# Substitutions in a nanobody designed against a Cohaesibacter metallophosphoesterase

The starting design is a 116-residue nanobody (VHH) that sets all three of its CDR loops against a metallophosphoesterase family protein from Cohaesibacter. The target sequence may represent a single domain of that protein.

Target: MSSGIMQSATNLMQGTGGRPRWVLDVQPEDVYAIGDIHGCLDLLLLLEEQIFAEVEERASPALIVYVGDLVDRGPDSKGVIDHCLHAPLPQNVERLVLCGNHDLTYSEFLMQPSLSSPWIGWGGLATLASYGIDLEDFRRTGLPESALFRWLAERIPAEHMAFIAGLPAALTMPKAHIVHAGLRHDTPMQEQTVRDLMWSRDQFLVEEPASDRLIIHGHTPFNKPEIGPGRIGIDTGAVYGNALTAIHLRGESYRFLEVPAAKD

Starting design: QVQLVESGGGLVQPGGRLRLSCAASGFTFIIPDMQWYRQSPGTERELVAAIDLLDGYTDYGDSVKGRFTISRDNAKTTVYLEMNSLKPEDTATYYCSAIQNGKKYWGRGTQVTVSS

Predicted structure:
């Protein structure tokens, strides 16, 4: 933890071995949440340029939260993870990165790789390609599949593997939850399943409000930010050629920032 | 307008099989998943099966697990429900549903009747 905003966070999953679910008792004055990135590093950089300009002008603390799905489908999953690990932030900015279902599935693949993993068909080949990895090269070695773990570990930085394995599943603040996909109604945060947090779609989107506070989420793509009952969806399909969106929370209000995908 | 067209329903004997289809058209943006529901007279609609069109993840109602299989043909924006080992309690109107931009759309339904 940095010595900033997240220093005071408590972990609802302490002692369980599960991914952290962070709670802040005090609402940060400025929060920016960024929708599903899926390897669209160029869009991420442009969006953060807008955010940083605002934050530098205000000179007050800000928290940037990625809702998850850093990897798969898009061109530069490796570059997005490198960015999370190494890119400098303005002095008054802190970044928190949540786990999406693609990040979780990638982490699970790395811990127990299989050439028959469904992840490969979910866009995982693009993630591997961003590291210069072609699974046909492994097949050409003639090594047994049991060697795949070590073969990948020689080609994917250990800090990338550790980063994706450690991503938290949720952030709760006084005015909002930020989660990758959704929440199940009338269920405390620590009792939500990984399936609820990272895979929810239909039930979450069409049911009554799931919480007594605003839920900001990604996972389900919309052509514009989706303002539903007690929820705001900010996955605007960046990897599908639409846009990368952030929501800016300040006081009792919010607004959107966006970077359209390339015109061609 | 999103339109969902079900087909493949009919009368079948217990232990038989049917294959339902649902084709989606008229969408203006991504449809992330599609579902099959069913409803018998005097009951609420219940989820039978769901499939994620972006990553292929599937889910099933408890009463049909192991007997029914949902699948997709994304090129046609079509889902299928393969129903095996049919029982009289599977008799219902089967409805296809989809979500686009947070709105849920329903087909008109197709009748499945399982009786000897």
């Amino acid at each position: 933890m940095s010595s900033g905003i997240m220093q005071s966070a408590t972990n609802l999953m302490q002692g369980t071995g599960g991914r952290p679910r962070w709670v802040l008792d005090v609402q940060p004055e400025d929060v920016y949440a960024i929708g599903d990135i899926h390897g669209c590093l160029d869009l991420l950089l442009l969006l953060e340029e807008q955010i940083f300009a605002e934050v530098e002008e205000r000179a007050s603390p800000a928290l940037i939260v990625y809702v998850g799905d850093l990897v798969d489908r898009g061109p530069d999953s490796k570059g997005v993870i490198d960015h999370c690990l190494h890119a400098p932030l303005p002095q008054n900015v802190e970044r928190l990165v949540l786990c999406g279902n693609h990040d979780l599935t990638y982490s699970e693949f790395l811990m127990q790789p299989s050439l028959s993993s469904p992840w490969i068909g979910w866009g995982g080949l693009a993630t591997l390609a961003s590291y210069g990895i072609d699974l046909e090269d492994f097949r050409r070695t003639g090594l047994p599949e049991s060697a795949l773990f070590r073969w990948l570990a020689e080609r994917i930085p250990a800090e990338h593997m550790a980063f994706i394995a450690g991503l938290p599943a949720a952030l709760t603040m006084p005015k909002a939850h930020i989660v990758h996909a959704g929440l199940r109604h009338d269920t405390p945060m620590q009792e939500q399943t990984v399936r609820d947090l990272m895979w929810s779609r239909d039930q979450f989107l069409v049911e009554e409000p799931a919480s007594d506070r605003l839920i900001i989420h990604g996972h389900t793509p919309f052509n514009k930010p989706e303002i539903g009952p007690g929820r705001i969806g900010i996955d605007t399909g960046a990897v599908y050629g639409n846009a990368l969106t952030a929501i800016h929370l300040r006081g009792e209000s919010y607004r959107f920032l966006e970077v359209p995908a390339a015109k061609d | 307008q999103v339109q969902l067209v079900e087909s493949g329903g009919g009368l079948v004997q217990p232990g038989g099989r049917l294959r339902l289809s649902c084709a989606a058209s008229g969408f203006t943006f991504i449809i992330p998943d599609m579902q099959w529901y069913r409803q018998s007279p005097g009951t609420e609609r219940e989820l039978v099966a769901a499939i994620d069109l972006l990553d292929g993840y599937t889910d099933y109602g408890d009463s049909v697990k192991g007997r029914f299989t949902i699948s997709r043909d994304n090129a046609k924006t079509t889902v299928y429900l393969e129903m095996n080992s049919l029982k009289p309690e599977d008799t219902a109107t089967y409805y296809c549903s989809a979500i686009q931009n947070g709105k849920k759309y329903w087909g008109r339904g197709t009748q499945v009747t399982v009786s000897s």

Residues are numbered sequentially along each chain, not by an antibody scheme. All structures, and all verdicts on whether binding strengthens, weakens or holds, are computed rather than measured.

In CDR1, Phe29 and Ile30 lie on target loops spanning Pro221 to Asn223 and Tyr240, while Pro32 and Asp33 rest against target Arg201. In CDR2, Asp52 and Asp59 form salt bridges with target Arg201 and Arg195, respectively. Leu54, Asp55 and Tyr57 of the same loop meet target Arg73, Trp122 and Arg195. Framework Tyr37 and the CDR3 residues Ile99 and Lys104 gather around target Asp202, and the nanobody's Asn101 reaches target Asn223.

Each round alters the template, meaning the best design up to that point, and is ranked against it.

## The Pro221–Asn223 loop and the helical surface near Arg201

Round 1 combines F29T in CDR1 with D52L in CDR2. Phe29 covers target Pro221, Phe222 and Asn223, and Asp52 pairs with target Arg201. The variant ranks far lower, and no reliable placement on the target emerges. Threonine offers much less nonpolar surface than phenylalanine, and leucine cannot balance an arginine's charge. Either loss could be responsible.

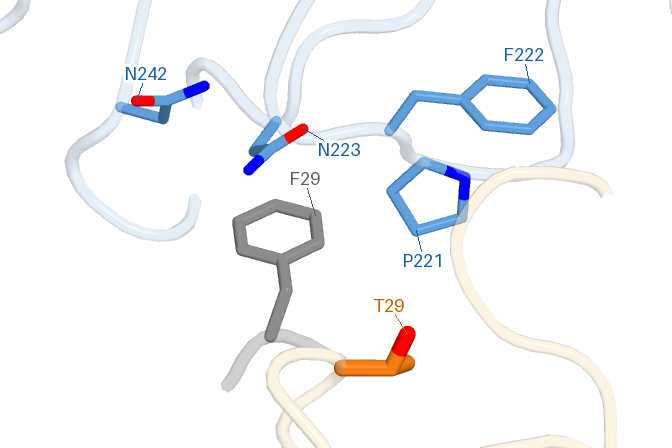
F29T, with the variant overlaid on the earlier pose, showing the old side chain in gray, the new one in orange, and target Pro221, Phe222, Asn223 and Asn242 in blue. Throughout, dashed lines are the polar contacts of just the one model drawn; the description keeps to bonds found in a majority of the models.

Round 2 makes N101Q in CDR3, where the asparagine hydrogen-bonds to target Asn223, including its backbone. This design ranks higher and becomes the template. Gln101 keeps the backbone hydrogen bond and also lies against target Phe222. The extra methylene probably lets the side chain cover the ring while still delivering its amide to the loop.

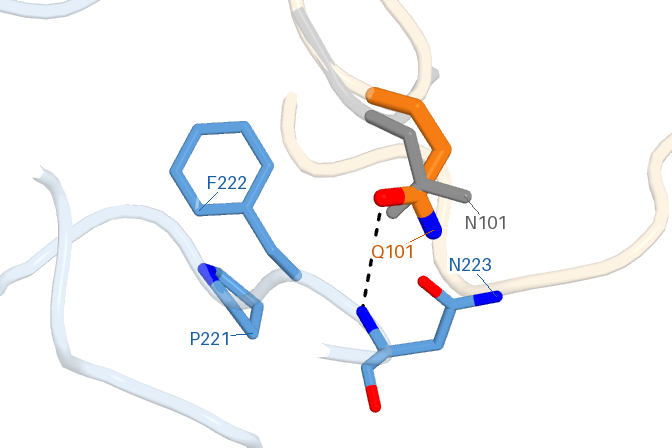
N101Q beside target Pro221, Phe222 and Asn223.

In round 3, K104R replaces the CDR3 lysine that forms a salt bridge with target Asp202. The rank is essentially unchanged, and the template keeps lysine. Arginine makes the same bridge, suggesting that either cation can serve this helical aspartate. Elsewhere, the nanobody's Gln101 loses its hydrogen bond to the Asn223 backbone.

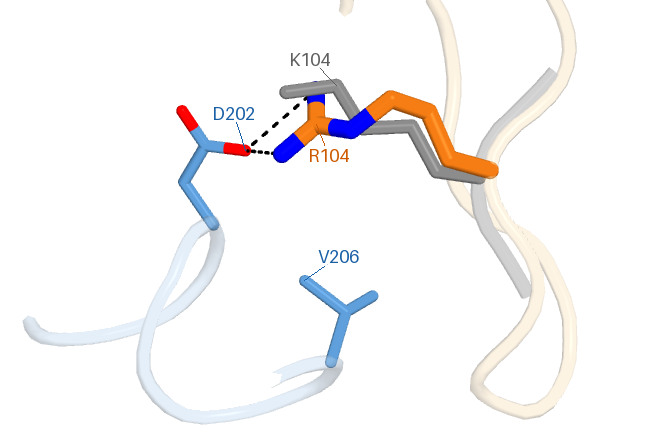
K104R with target Asp202 and Val206.

Round 4 tests Q101V, exchanging the glutamine that rests on target Phe222 and bonds to the Asn223 backbone. The result ranks lower. Val101 only grazes those residues, presumably because it is short and has no polar group to offer the backbone.

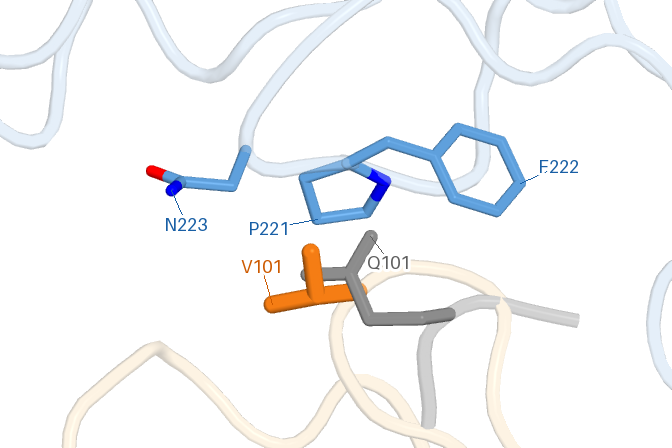
Q101V near target Pro221, Phe222 and Asn223.

## CDR2 at Arg73, His102 and Trp122

Round 5 pairs L54M with D55N. Leu54 rests on target Pro221 and hydrogen-bonds through its backbone to Arg73. In the current template, Asp55 forms salt bridges with target Arg73 and Arg201, hydrogen-bonds to target Asn101 and His102, lies against that histidine, and bonds through its backbone to Trp122. The pair ranks far lower, leaving no dependable model of the complex. Asparagine preserves the shape of aspartate but not its charge, a plausible cost between arginines, although the methionine may also contribute.

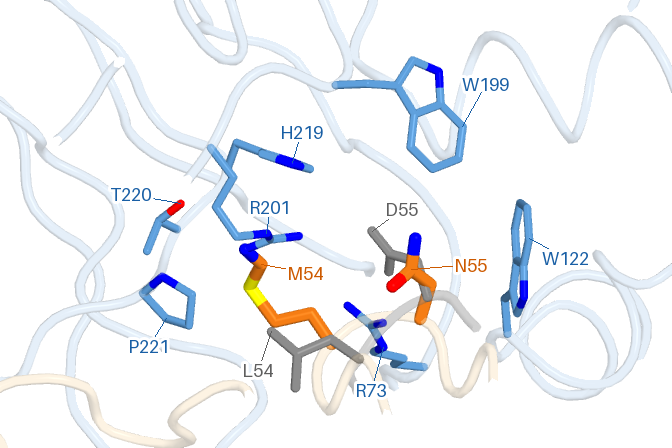
L54M and D55N among target Arg73, Trp122, Trp199, Arg201 and Pro221.

Round 6 introduces D55W and Y57Q. These replace the same aspartate and the tyrosine that hydrogen-bonds to target Arg195 while lying against it and Trp199. This variant falls far below the template in rank, and its binding position is uncertain. A bulky, uncharged indole seems ill suited to the polar site of Asp55, and glutamine lacks the flat ring of Tyr57. The two effects cannot be separated.

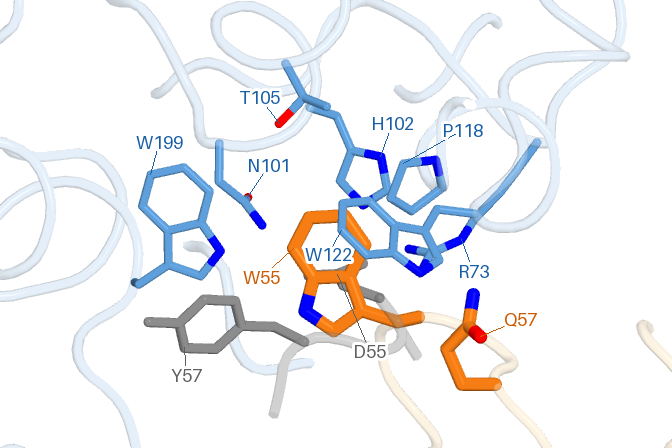
D55W and Y57Q with target Arg73, Asn101, His102, Trp122 and Trp199.

## CDR3 near Phe222 and Glu226

Round 7 makes Q101T, again replacing the glutamine that contacts target Phe222 and the Asn223 backbone. It ranks lower. Thr101 merely brushes target Phe222 and Glu226, although the nanobody's Phe29 picks up contact with target Asn242. Threonine is polar but, like valine, short and branched at the β-carbon, so reach appears to matter at this position.

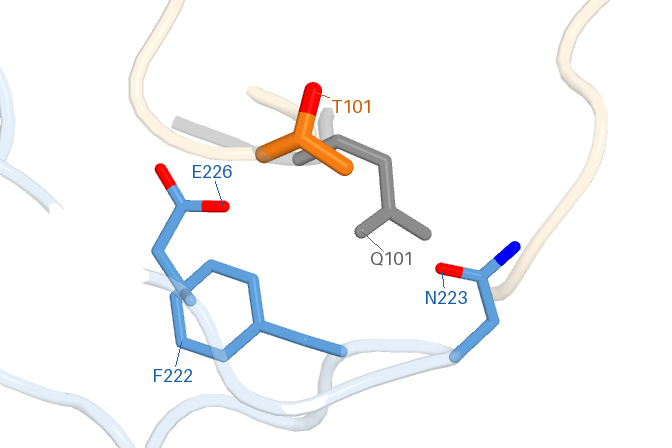
Q101T near target Phe222, Asn223 and Glu226.

In round 8, G102A adds a methyl group to a CDR3 glycine that has only marginal contact with target Leu205, Val206, Phe222, Glu226 and Arg231. The alanine variant ranks higher and is adopted as the template. Ala102 settles against Glu226, on a target strand. The methyl probably fills a small gap, and it may also restrain the loop, since alanine allows fewer backbone conformations than glycine.

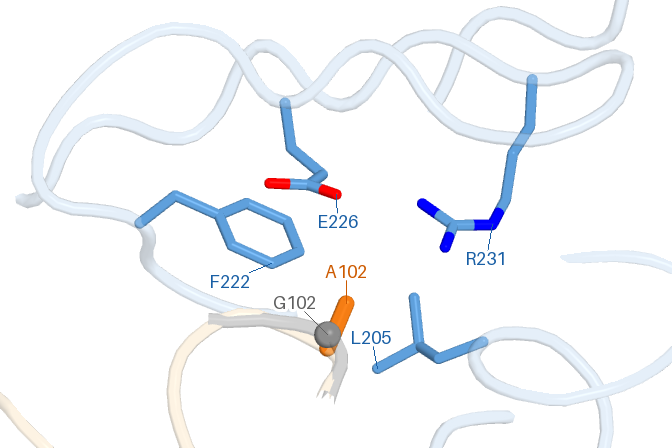
G102A amid target Leu205, Phe222, Glu226 and Arg231.

## The charged helical residues Arg195 and Asp202

Round 9 examines D59N, at the CDR2 aspartate that pairs with target Arg195. The substitution ranks far lower. Asn59 holds no persistent contact with the target, and the nanobody's Asp55 also loses its salt bridges to Arg73 and Arg201 and its hydrogen bond to target His102. Because the amide is nearly the size of the carboxylate, charge is the likely requirement. The bridge to Arg195 may help seat the rest of CDR2.

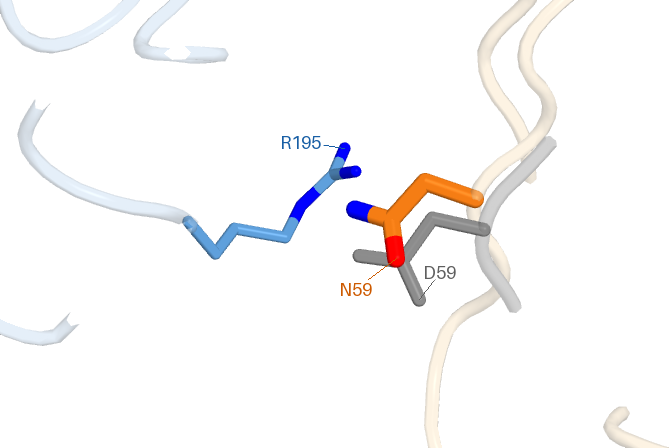
D59N opposite target Arg195.

Round 10 combines Q100E and K104R in CDR3. Gln100 has no lasting contact with the target, whereas Lys104 pairs with Asp202. Together the substitutions rank higher, and both pass into the template. Glu100 likewise stays off the target, Arg104 maintains the salt bridge, and the nanobody's Phe29 gains contact with target Asn242. These contacts do not clearly explain the improvement. K104R made no difference on an earlier template, but Q100E is not tested alone, so the gain belongs to the pair.

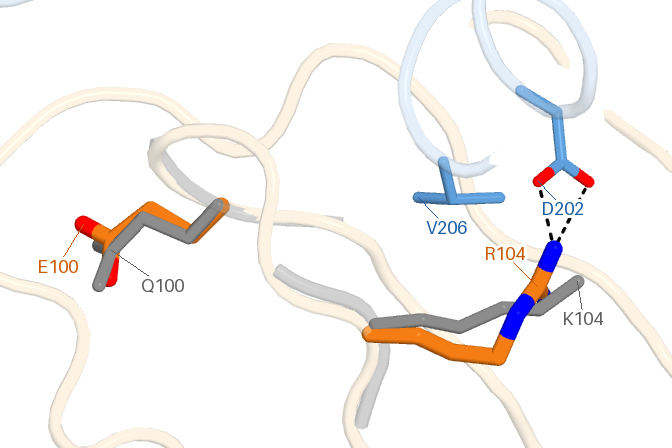
Q100E and K104R with target Asp202 and Val206.

## CDR1 and CDR2 across the arginines and neighboring loops

Round 11 applies D55R to the aspartate held by target Arg73, Arg201, Asn101 and His102. The design ranks far lower and finds no convincing pose. This substitution brings a long cation to a site already flanked by arginines, so repulsion and crowding are both likely.

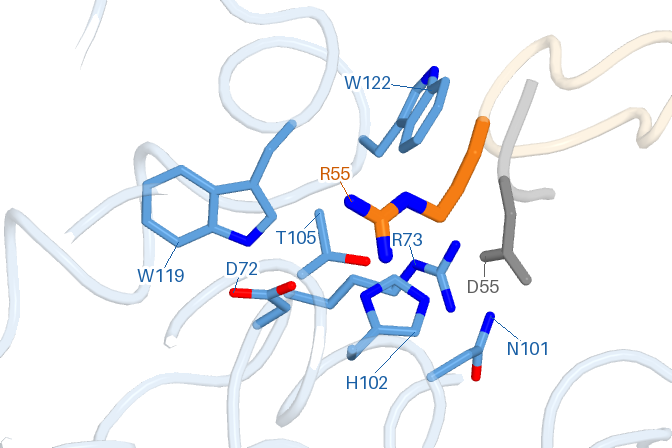
D55R, with the variant overlaid on the earlier pose, near target Asp72, Arg73, Asn101, His102 and Trp122.

Round 12 joins F29Y to D52E. Phe29 now touches target Pro221, Phe222, Asn223 and Asn242, and Asp52 still pairs with Arg201. A far lower rank follows, with no trustworthy docked arrangement. Both substitutions are chemically conservative, but each enlarges a side chain, by a hydroxyl or a methylene, where there may be little spare room.

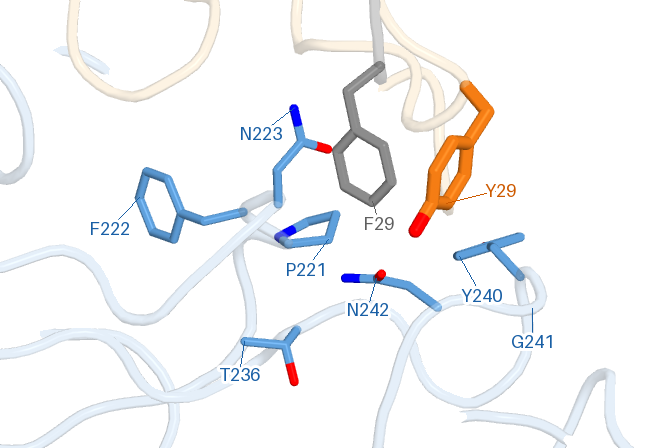
F29Y against target Pro221, Phe222, Asn223, Tyr240 and Asn242.

Round 13 takes D52E alone, lengthening the acidic partner of target Arg201. It ranks lower. Glu52 keeps the salt bridge, but the nanobody's contacts shift around it. Asp55 loses its bridge to Arg201 and its hydrogen bond to target Asn101, and Gln101 leaves target Phe222. Meanwhile Asp33 pairs with Arg201, Leu54 meets target Tyr240, and Asp55 leans on Trp122. The longer side chain seems to disturb a network that fits aspartate. The milder penalty also suggests that Tyr29 contributed to the result of round 12.

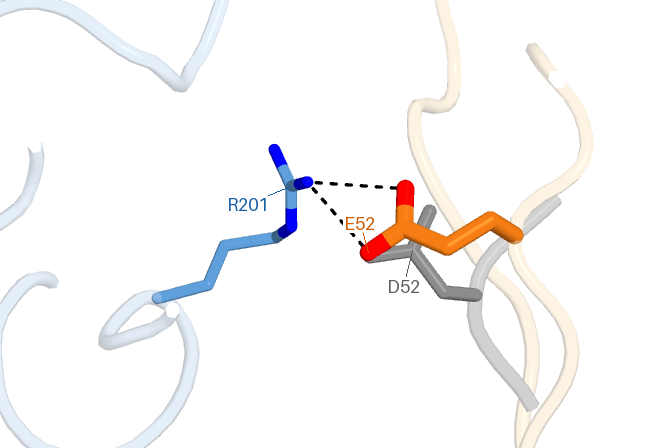
D52E opposite target Arg201.

In round 14, F29I replaces the ring lying across target Pro221, Phe222, Asn223 and Asn242. Isoleucine ranks lower than phenylalanine. It touches Asn223, Tyr240 and Asn242 but gives up Pro221 and Phe222. The nanobody's Tyr57 gains contact with target Trp122, while its Asp33 comes close to the like-charged target Asp202. Hydrophobicity alone appears insufficient, and a flat ring probably covers this loop better than a branched chain.

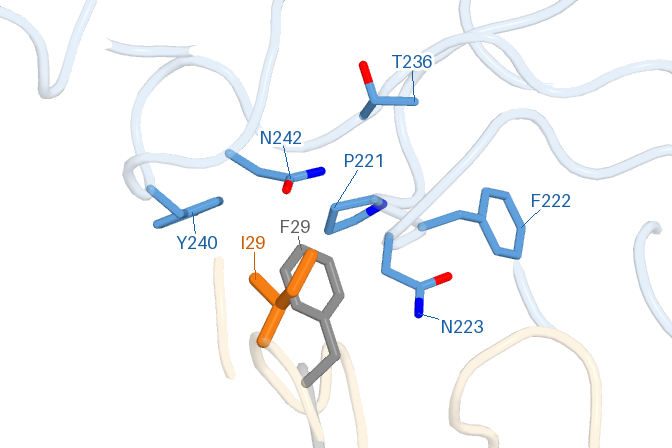
F29I among target Pro221, Phe222, Asn223, Tyr240 and Asn242.

Round 15 makes D55Q, at the aspartate bridging target Arg73 and Arg201. The variant ranks far lower. Gln55 lies against target Trp122 and Trp199 instead, and the nanobody's Pro32 and Asp52 lose Arg201, while Leu54 loses its backbone bond to Arg73. New contacts form from Phe29 to target Tyr240 and from Gln35 to target Asp202, but Asp33 also approaches that acidic residue. A short, negative side chain at position 55 apparently holds the surrounding interface in register.

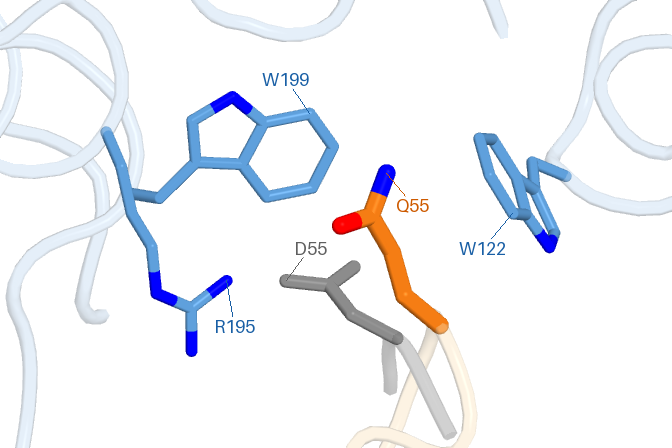
D55Q, with the previous nanobody overlaid on the new pose, near target Trp122, Arg195 and Trp199.

Round 16 tests L54W, where the leucine rests on target Pro221 and bonds through its backbone to Arg73. Tryptophan puts the design far lower in rank. The indole lies against Arg73 and Tyr240, and the leucine's backbone bond and Pro221 contact are gone. The nanobody's Asp55 also loses its bridge to target Arg201, though Asp33 gains one. The large ring probably nudges CDR2 out of position.

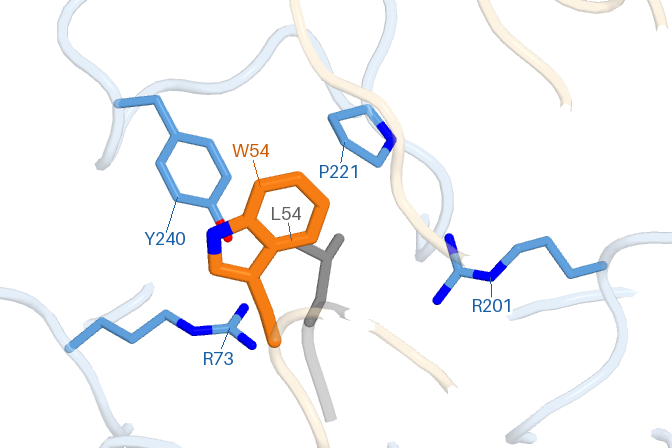
L54W among target Arg73, Arg201, Pro221 and Tyr240.

Round 17 combines D55R with Y57D, replacing the aspartate between target Arg73 and Arg201 and the tyrosine that lies on and hydrogen-bonds to Arg195. The combination ranks far lower and yields no well-defined complex. D55R behaved this way alone, so an added carboxylate at position 57 offers no evident rescue, and its own effect remains unknown.

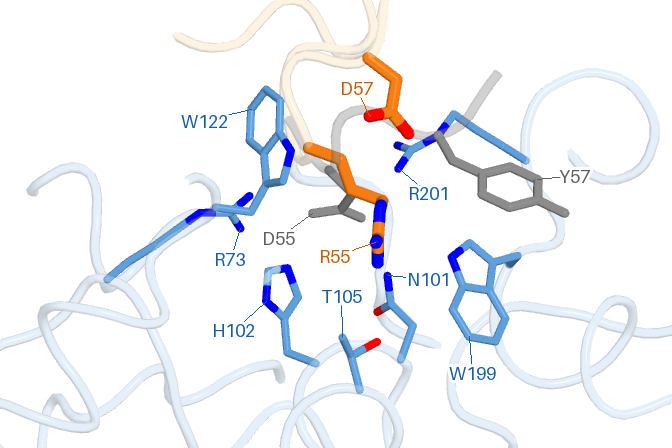
D55R and Y57D with target Arg73, Asn101, His102, Trp122, Trp199 and Arg201.

## The interface as a whole

The best design is the template from round 10, carrying Q100E, N101Q, G102A and K104R, all in CDR3. It ranks far higher than the starting design, and its interface is predicted with moderate confidence.

Final design: QVQLVESGGGLVQPGGRLRLSCAASGFTFIIPDMQWYRQSPGTERELVAAIDLLDGYTDYGDSVKGRFTISRDNAKTTVYLEMNSLKPEDTATYYCSAIEQAKRYWGRGTQVTVSS

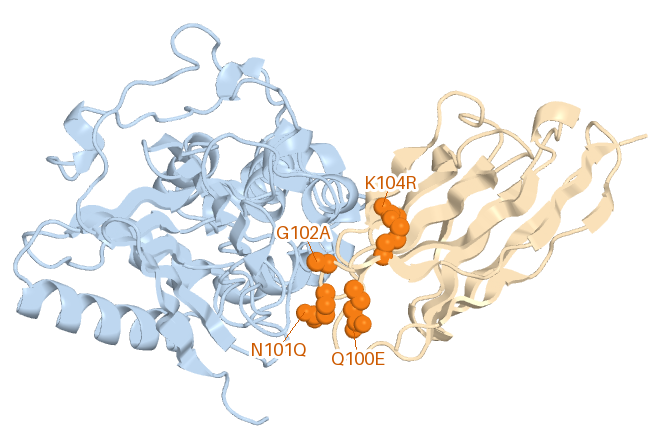
The final complex, with the target in pale blue, the nanobody in pale orange, and side chains that differ from the start as orange spheres.

The predictions favor a binder that meets target Arg73, Arg195 and Arg201 with aspartates at positions 52, 55 and 59. Leucine suits position 54 beside target Pro221, and phenylalanine suits position 29 over the Pro221–Asn223 loop. Tyr57 lies on target Arg195, although it is never varied alone.

In CDR3, the models prefer glutamine at 101 to reach target Phe222 and the Asn223 backbone, and alanine over glycine at 102 against Glu226. Either lysine or arginine at 104 pairs with target Asp202, and Glu100 is supported only alongside Arg104.

The changes to avoid, according to these predictions, are removing the charge at 55 or 59, reversing it at 55, lengthening Asp52, placing tryptophan at 54, giving up the ring at 29, and using short β-branched side chains at 101.